# Mutations at the interface of a minibinder and a DegV family protein

The target was a DegV family protein from a marine sediment metagenome: MKKVAIVTDTTACIPQEQVERYNIEVVPVELIFEDKAYRDGIDISPAEFYALLRQAKKLPTTSASSPGPYLEAYYKASQRAKSILCITEPSKFSAMFDSARVAKEMAKATLPNVVIEVLECASAAAGQGLVALAAARASDSGRNLDEIMKTAR

The starting design was a 67-residue minibinder: SDEEQKELLEENKELIEELDEAEEKGDVKAAGDLFARLSKSFKGYPKVVFILGIFYFRFPLKMLLSQ

Predicted structure:
């Protein structure tokens, strides 16, 4: 059992091989093109995104995941760790940070013995991914939640 | 406005295609230059720059981690 499990989202841009290697729980972000929602990594690929963007008449937007998917991610992560670190992109780019925090509050009822911390990363995309990977490696080496958070901040 | 967004997309259509092609070819430098130009074009729409970044940054991170 790891000391800390890592939860993040598809905006972290972490390759699937690394997600599987470290058992990172990943929540999909939603992209809105012309009022249709696409779950990143499930409903849309990079090539499909560029094709849609070239044909679009309106700029796309994001829709943050609701707290439900984050709560499910915390539940799954709790089966292998007593502490969970959730890493999100800056809140100025999406509501993912808020959704993750609401899910943390919801988890108090169902996961009362699990410590959940939600960290808003200073960087999005690849920077968020590198922070999440560093946190995962630190957990594998035996570092605890407090130690990991000090280096991730 | 809707008209401003439509014009901005049309103006940048070729750059978007070039970015997609640069990524398919594995041309890290070209993709980076194209992404930077697109980011400047869409600076009035930070959520669009963020969305472009989601797909773009996966490219160089994948290349770095495949070593």
């Amino acid at each position: 059992m790891k000391k800390v499990a890592i939860v993040t989202d598809t905006t972290a841009c972490i390759p699937q091989e690394q997600v599987e290697r470290y058992n990172i729980e990943v929540v999909p972000v939603e992209l809105i093109f012309e009022d249709k929602a696409y779950r990143d990594g499930i409903d849309i690929s990079p090539a499909e995104f560029y094709a849609l963007l070239r044909q679009a008449k309106k700029l796309p937007t994001t829709s943050a995941s609701s707290p439900g998917p984050y709560l499910e991610a915390y539940y799954k992560a709790s089966q292998r760790a007593k502490s969970i670190l959730c890493i999100t992109e800056p809140s100025k780019f999406s509501a993912m940070f808020d959704s993750a925090r609401v899910a943390k509050e919801m988890a108090k009822a169902t996961l009362p013995n699990v410590v959940i911390e939600v960290l808003e990363c200073a960087s999005a995309a690849a920077g968020q991914g590198l922070v999440a990977l560093a946190a995962a490696r630190a957990s594998d080496s035996g570092r605890n939640l407090d130690e990991i958070m000090k280096t991730a901040r | 406005s809707d008209e401003e967004q439509k014009e901005l997309l049309e103006e940048n259509k070729e750059l978007i295609e070039e970015l997609d092609e640069a990524e398919e070819k594995g041309d890290v430098k070209a993709a980076g230059d194209l992404f930077a130009r697109l980011s400047k074009s869409f600076k009035g729409y930070p959520k669009v720059v963020f969305i472009l970044g989601i797909f773009y940054f996966r490219f160089p991170l994948k290349m770095l981690l495949s070593q």

Binder helix 1 lay along target residues Tyr50 to Leu59. Helix 3 ran from the target's Phe93 and Thr11, past Phe49 and Asp40, to Cys13 and Pro15. All structures and binding effects described here were predicted, not measured. Each candidate was made from the parent, the best design at that point, and compared with it.

## Helix 1 and the approach to helix 3

The first candidate carried I16T, at a binder isoleucine that touched the target's Tyr50, Leu53 and Arg54. It was predicted to bind more weakly. Threonine kept Tyr50 and Arg54 but lost Leu53, suggesting that a smaller, more polar side chain covered this patch less well.

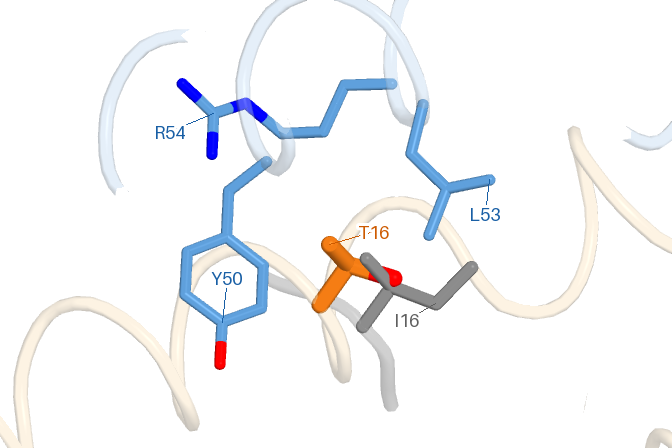
I16T beside target Tyr50, Leu53 and Arg54, with the old side chain gray, the new one orange and target residues blue. These views use one predicted model apiece and draw its polar contacts as dashes; a bond that most other predictions lack is treated as absent in the text.

L19P+F42W+F50Y changed a leucine on target Tyr50, a phenylalanine on target Leu59, and another phenylalanine among the target's Thr11, Glu89 and Phe93. Predicted binding was far weaker, and the binder could not be placed reliably. Proline may have disrupted helix 1, but either enlarged aromatic could also have contributed.

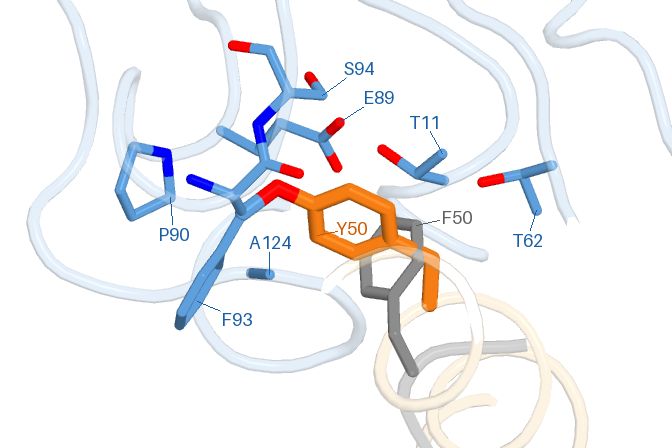
F50Y among target Thr11, Thr62, Glu89, Phe93 and Ala124.

D20E lengthened a binder aspartate that touched target Tyr50 and formed a salt bridge with target Arg54. Predicted binding was about the same, and the parent stayed. Glutamate kept both interactions, so either acid seemed to serve, although nearby helix 1 residues lost some contacts.

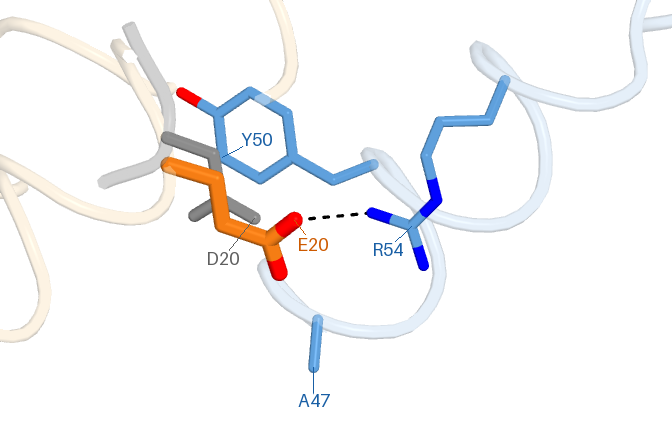
D20E near target Ala47, Tyr50 and Arg54.

## Helix 3 over target Asp40, Phe49 and Leu59

In K47Q+R58K, the binder's Lys47 had only grazed target Thr62 and Phe93. Its Arg58 had touched target Cys13, paired with Asp40 and hydrogen-bonded to the Thr10 backbone. The candidate was predicted to bind more tightly and became the parent. Lys58 kept Cys13 and the salt bridge, though not the hydrogen bond in this model, while Gln47 remained peripheral. The binder's Phe55 gained target Asp40 and Ile44, and its Phe57 gained Cys13. Helix 3 may have settled more closely, but neither mutation could be credited alone.

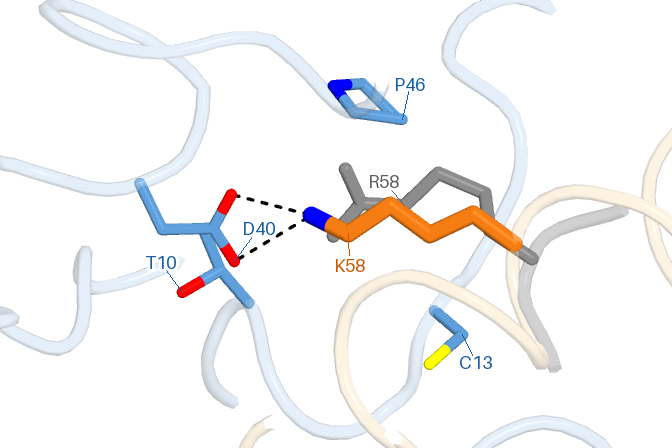
R58K with target Thr10, Cys13, Asp40 and Pro46.

V48K replaced a binder valine that rested on target Leu59. This candidate was predicted to bind far more weakly, and no dependable complex emerged. A long, charged side chain probably fitted poorly in the nonpolar cluster around that leucine.

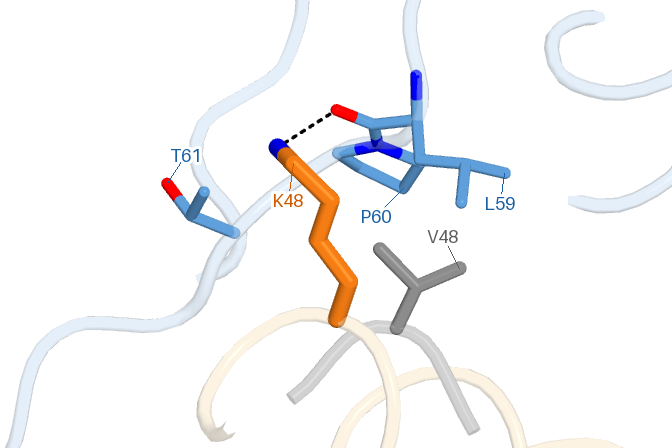
V48K beside target Leu59, Pro60 and Thr61.

F55D substituted an acid for the binder ring that lay against target Leu31, Asp40, Ile44, Ser45, Pro46 and Phe49. Far weaker binding was predicted, with the binder's position uncertain. Aspartate presumably gave up broad hydrophobic packing while bringing a like charge near Asp40.

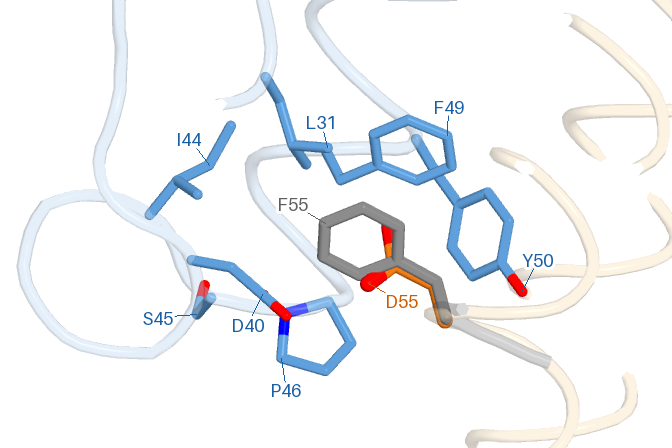
F55D among target Leu31, Asp40, Ile44, Pro46 and Phe49.

D20Y+F50Y+F55N altered the same ring, along with the binder's Asp20, on target Tyr50, and its Phe50, on target Thr11, Glu89 and Phe93. The combination was predicted to bind far more weakly and gave no trustworthy arrangement. Losing the ring at position 55 was a plausible cause, though the tyrosines' effects could not be separated out.

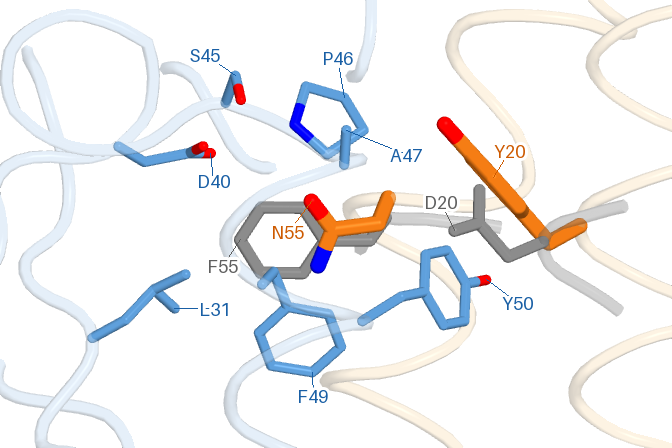
F55N and D20Y with target Leu31, Asp40, Pro46, Phe49 and Tyr50.

## The flanks of the site, near target Leu53 and Pro15

L9M exchanged a binder leucine that touched target Leu53 and the loop from Ala56 to Leu59. The prediction was for weaker binding. Methionine retained only Leu53 and Leu59, so branched leucine apparently matched the loop better.

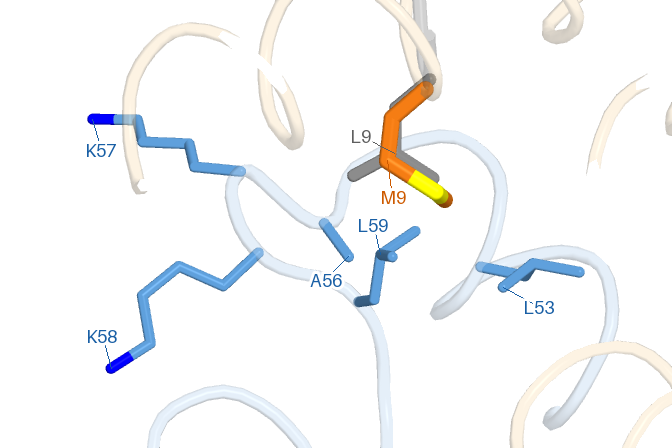
L9M against target Leu53 and Ala56 to Leu59.

L61M made the same exchange where the binder met target Cys13, Pro15, Ala126 and Leu130. Here the candidate was predicted to bind more tightly, and the mutation was carried forward. Methionine kept those partners and added target Gly129. Its longer, flexible chain probably reached a surface left open by glycine's lack of a side chain.

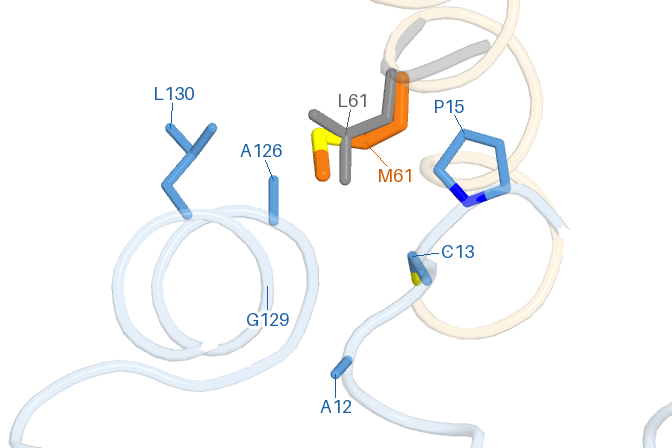
L61M with target Cys13, Pro15, Ala126, Gly129 and Leu130.

K13P+L52A replaced a lysine lying on target Arg54 and a leucine lying on target Phe49. Predicted binding weakened greatly, leaving no reliable model of the contacts. Proline, which cannot donate a backbone hydrogen bond, may have distorted helix 1, and alanine may have removed useful packing.

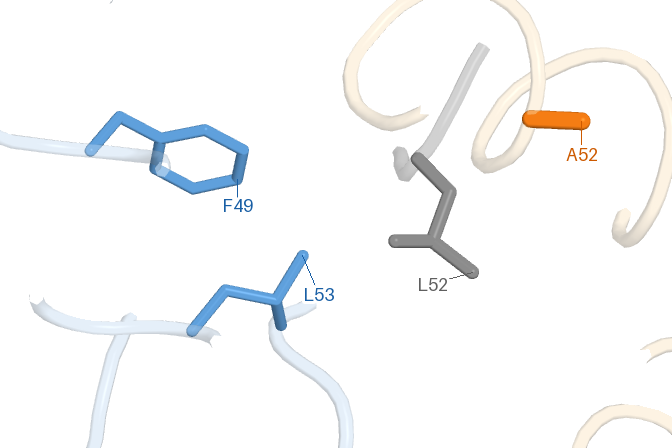
L52A beside target Phe49 and Leu53.

L65F enlarged a binder residue that touched target Pro15, Gln18 and Leu133. Tighter binding was predicted, making this the new parent. The ring kept those contacts and reached target Leu130, probably covering more nonpolar surface. A distant salt bridge also appeared between binder Asp2 and target Lys58.

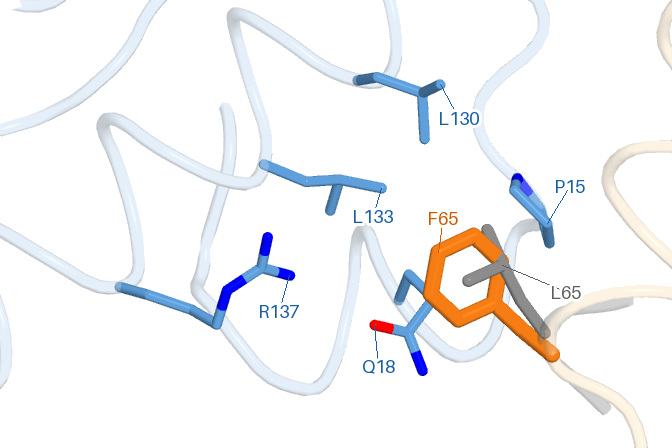
L65F with target Pro15, Gln18, Leu130 and Leu133.

## The middle of helix 3 and the rim at target Arg54

V48A shortened the binder valine on target Leu59. The candidate was predicted to bind about as tightly as the parent and was not kept. Alanine still reached Leu59, suggesting that a small nonpolar residue sufficed where lysine had not fitted. Elsewhere, binder Gln47 gained target Thr61, while binder Leu52 lost target Phe49.

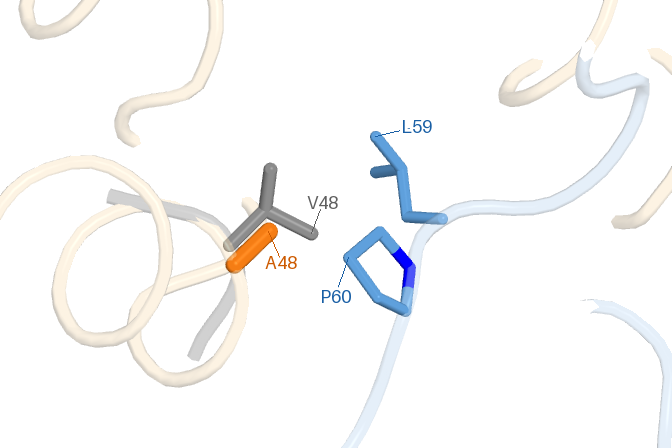
V48A beside target Leu59 and Pro60.

V48A+F55Y repeated that mutation and added a hydroxyl to the binder ring among target Leu31, Asp40 and Phe49. Predicted binding was essentially unchanged, so the parent stood. Tyrosine hydrogen-bonded to Asp40 and kept much of the packing, but lost target Ile44 and Ser45. Keeping an aromatic ring seemed to matter more than adding a polar bond.

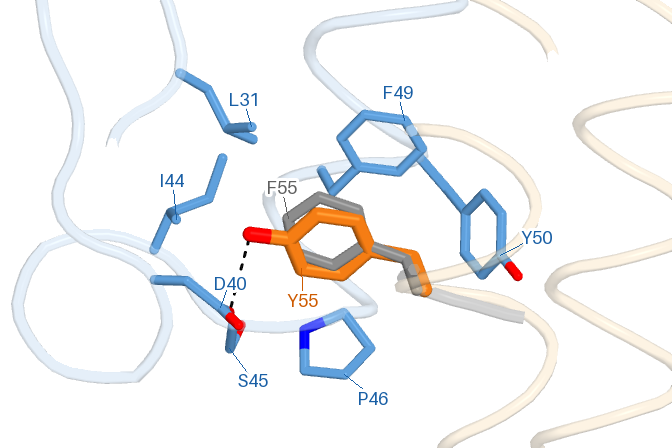
F55Y among target Leu31, Asp40, Ile44, Pro46 and Phe49.

E17Q neutralized a binder glutamate that only brushed target Arg54. It made no appreciable difference to predicted binding and was set aside. Glutamine was equally marginal, so the charge probably contributed little.

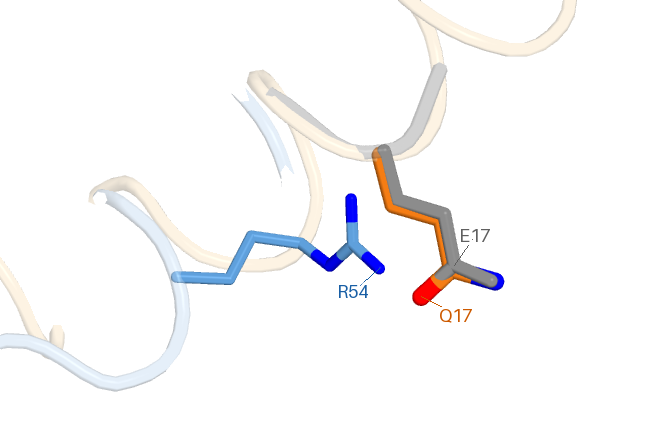
E17Q near target Arg54.

E17Q+G53S+I54V combined that mutation with changes to the binder's Gly53, which skimmed target Cys13, and Ile54, which sat on target Thr11. This candidate was predicted to bind more tightly, and all three mutations entered the parent. Serine added a faint contact with target Ala125, valine stayed on Thr11, and glutamine remained at the rim. Since E17Q alone had been neutral, the gain probably involved one or both helix 3 mutations, but the contacts did not clearly explain it.

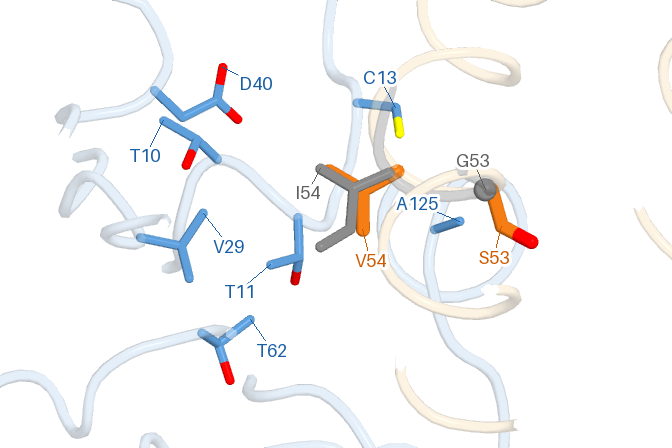
I54V and G53S with target Thr10, Thr11, Cys13 and Ala125.

Y45H+F55K+Y56L changed three binder aromatics: Tyr45 on target Leu59, Phe55 in the patch around target Phe49, and Tyr56, scarcely in reach of target Tyr50. It was predicted to bind far more weakly. Histidine kept Leu59, and leucine made no lasting contact. Lysine formed a salt bridge with target Asp40 and still touched Phe49, but lost Leu31, Ile44, Ser45 and Pro46. The ion pair probably could not replace the ring's packing, although the other mutations may have shared the blame.

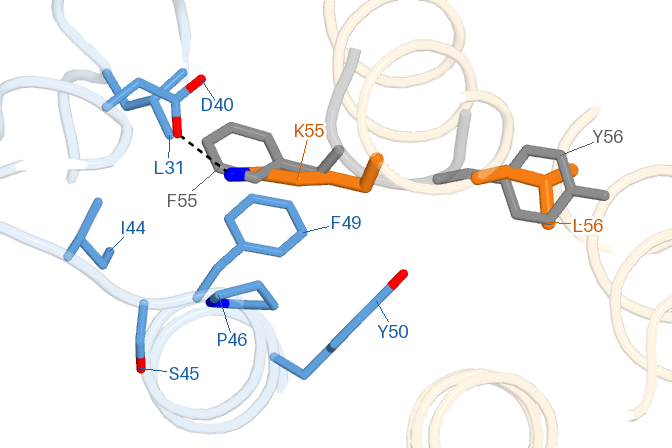
F55K and Y56L with target Leu31, Asp40, Pro46, Phe49 and Tyr50.

## The whole interface

The best design carried E17Q+K47Q+G53S+I54V+R58K+L61M+L65F: SDEEQKELLEENKELIQELDEAEEKGDVKAAGDLFARLSKSFKGYPQVVFILSVFYFKFPMKMLFSQ

It was predicted to bind far more tightly than the starting design, with a confidently modelled interface. In this model, the binder's Gln47 and Lys58 hydrogen-bonded to the backbone of target Lys92 and Thr10, respectively. Its Phe65 touched target Pro15, Gln18 and Leu133, but no longer Leu130.

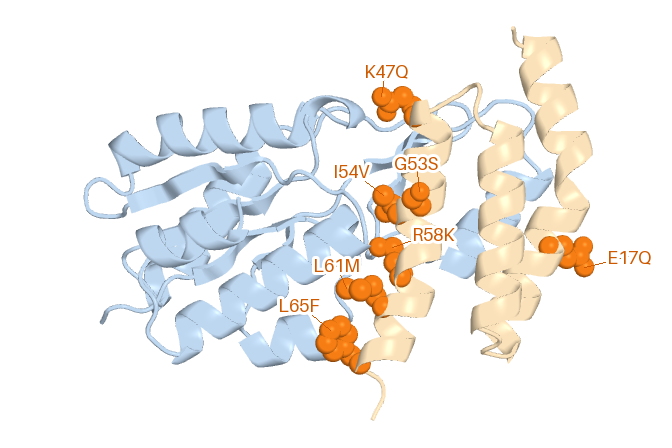
The final complex, with the target pale blue, the binder pale orange and side chains that differ from the start as orange spheres.

The predictions favored a largely hydrophobic face on binder helix 3: an aromatic ring at 55, a small nonpolar residue at 48, methionine at 61 and phenylalanine at 65. Binder Phe50 and Ile51 also packed broadly, though neither was tested alone. Lysine at 58, facing target Asp40, was favored together with glutamine at 47, and serine at 53 and valine at 54 were likewise favored only in combination. On helix 1, the predictions preferred branched Leu9 and Ile16 against target Leu53, while tolerating conservative changes at 17 and 20. They disfavored lysine at 48, and every candidate that put proline into helix 1 or replaced the ring at 55 with a nonaromatic polar or charged side chain.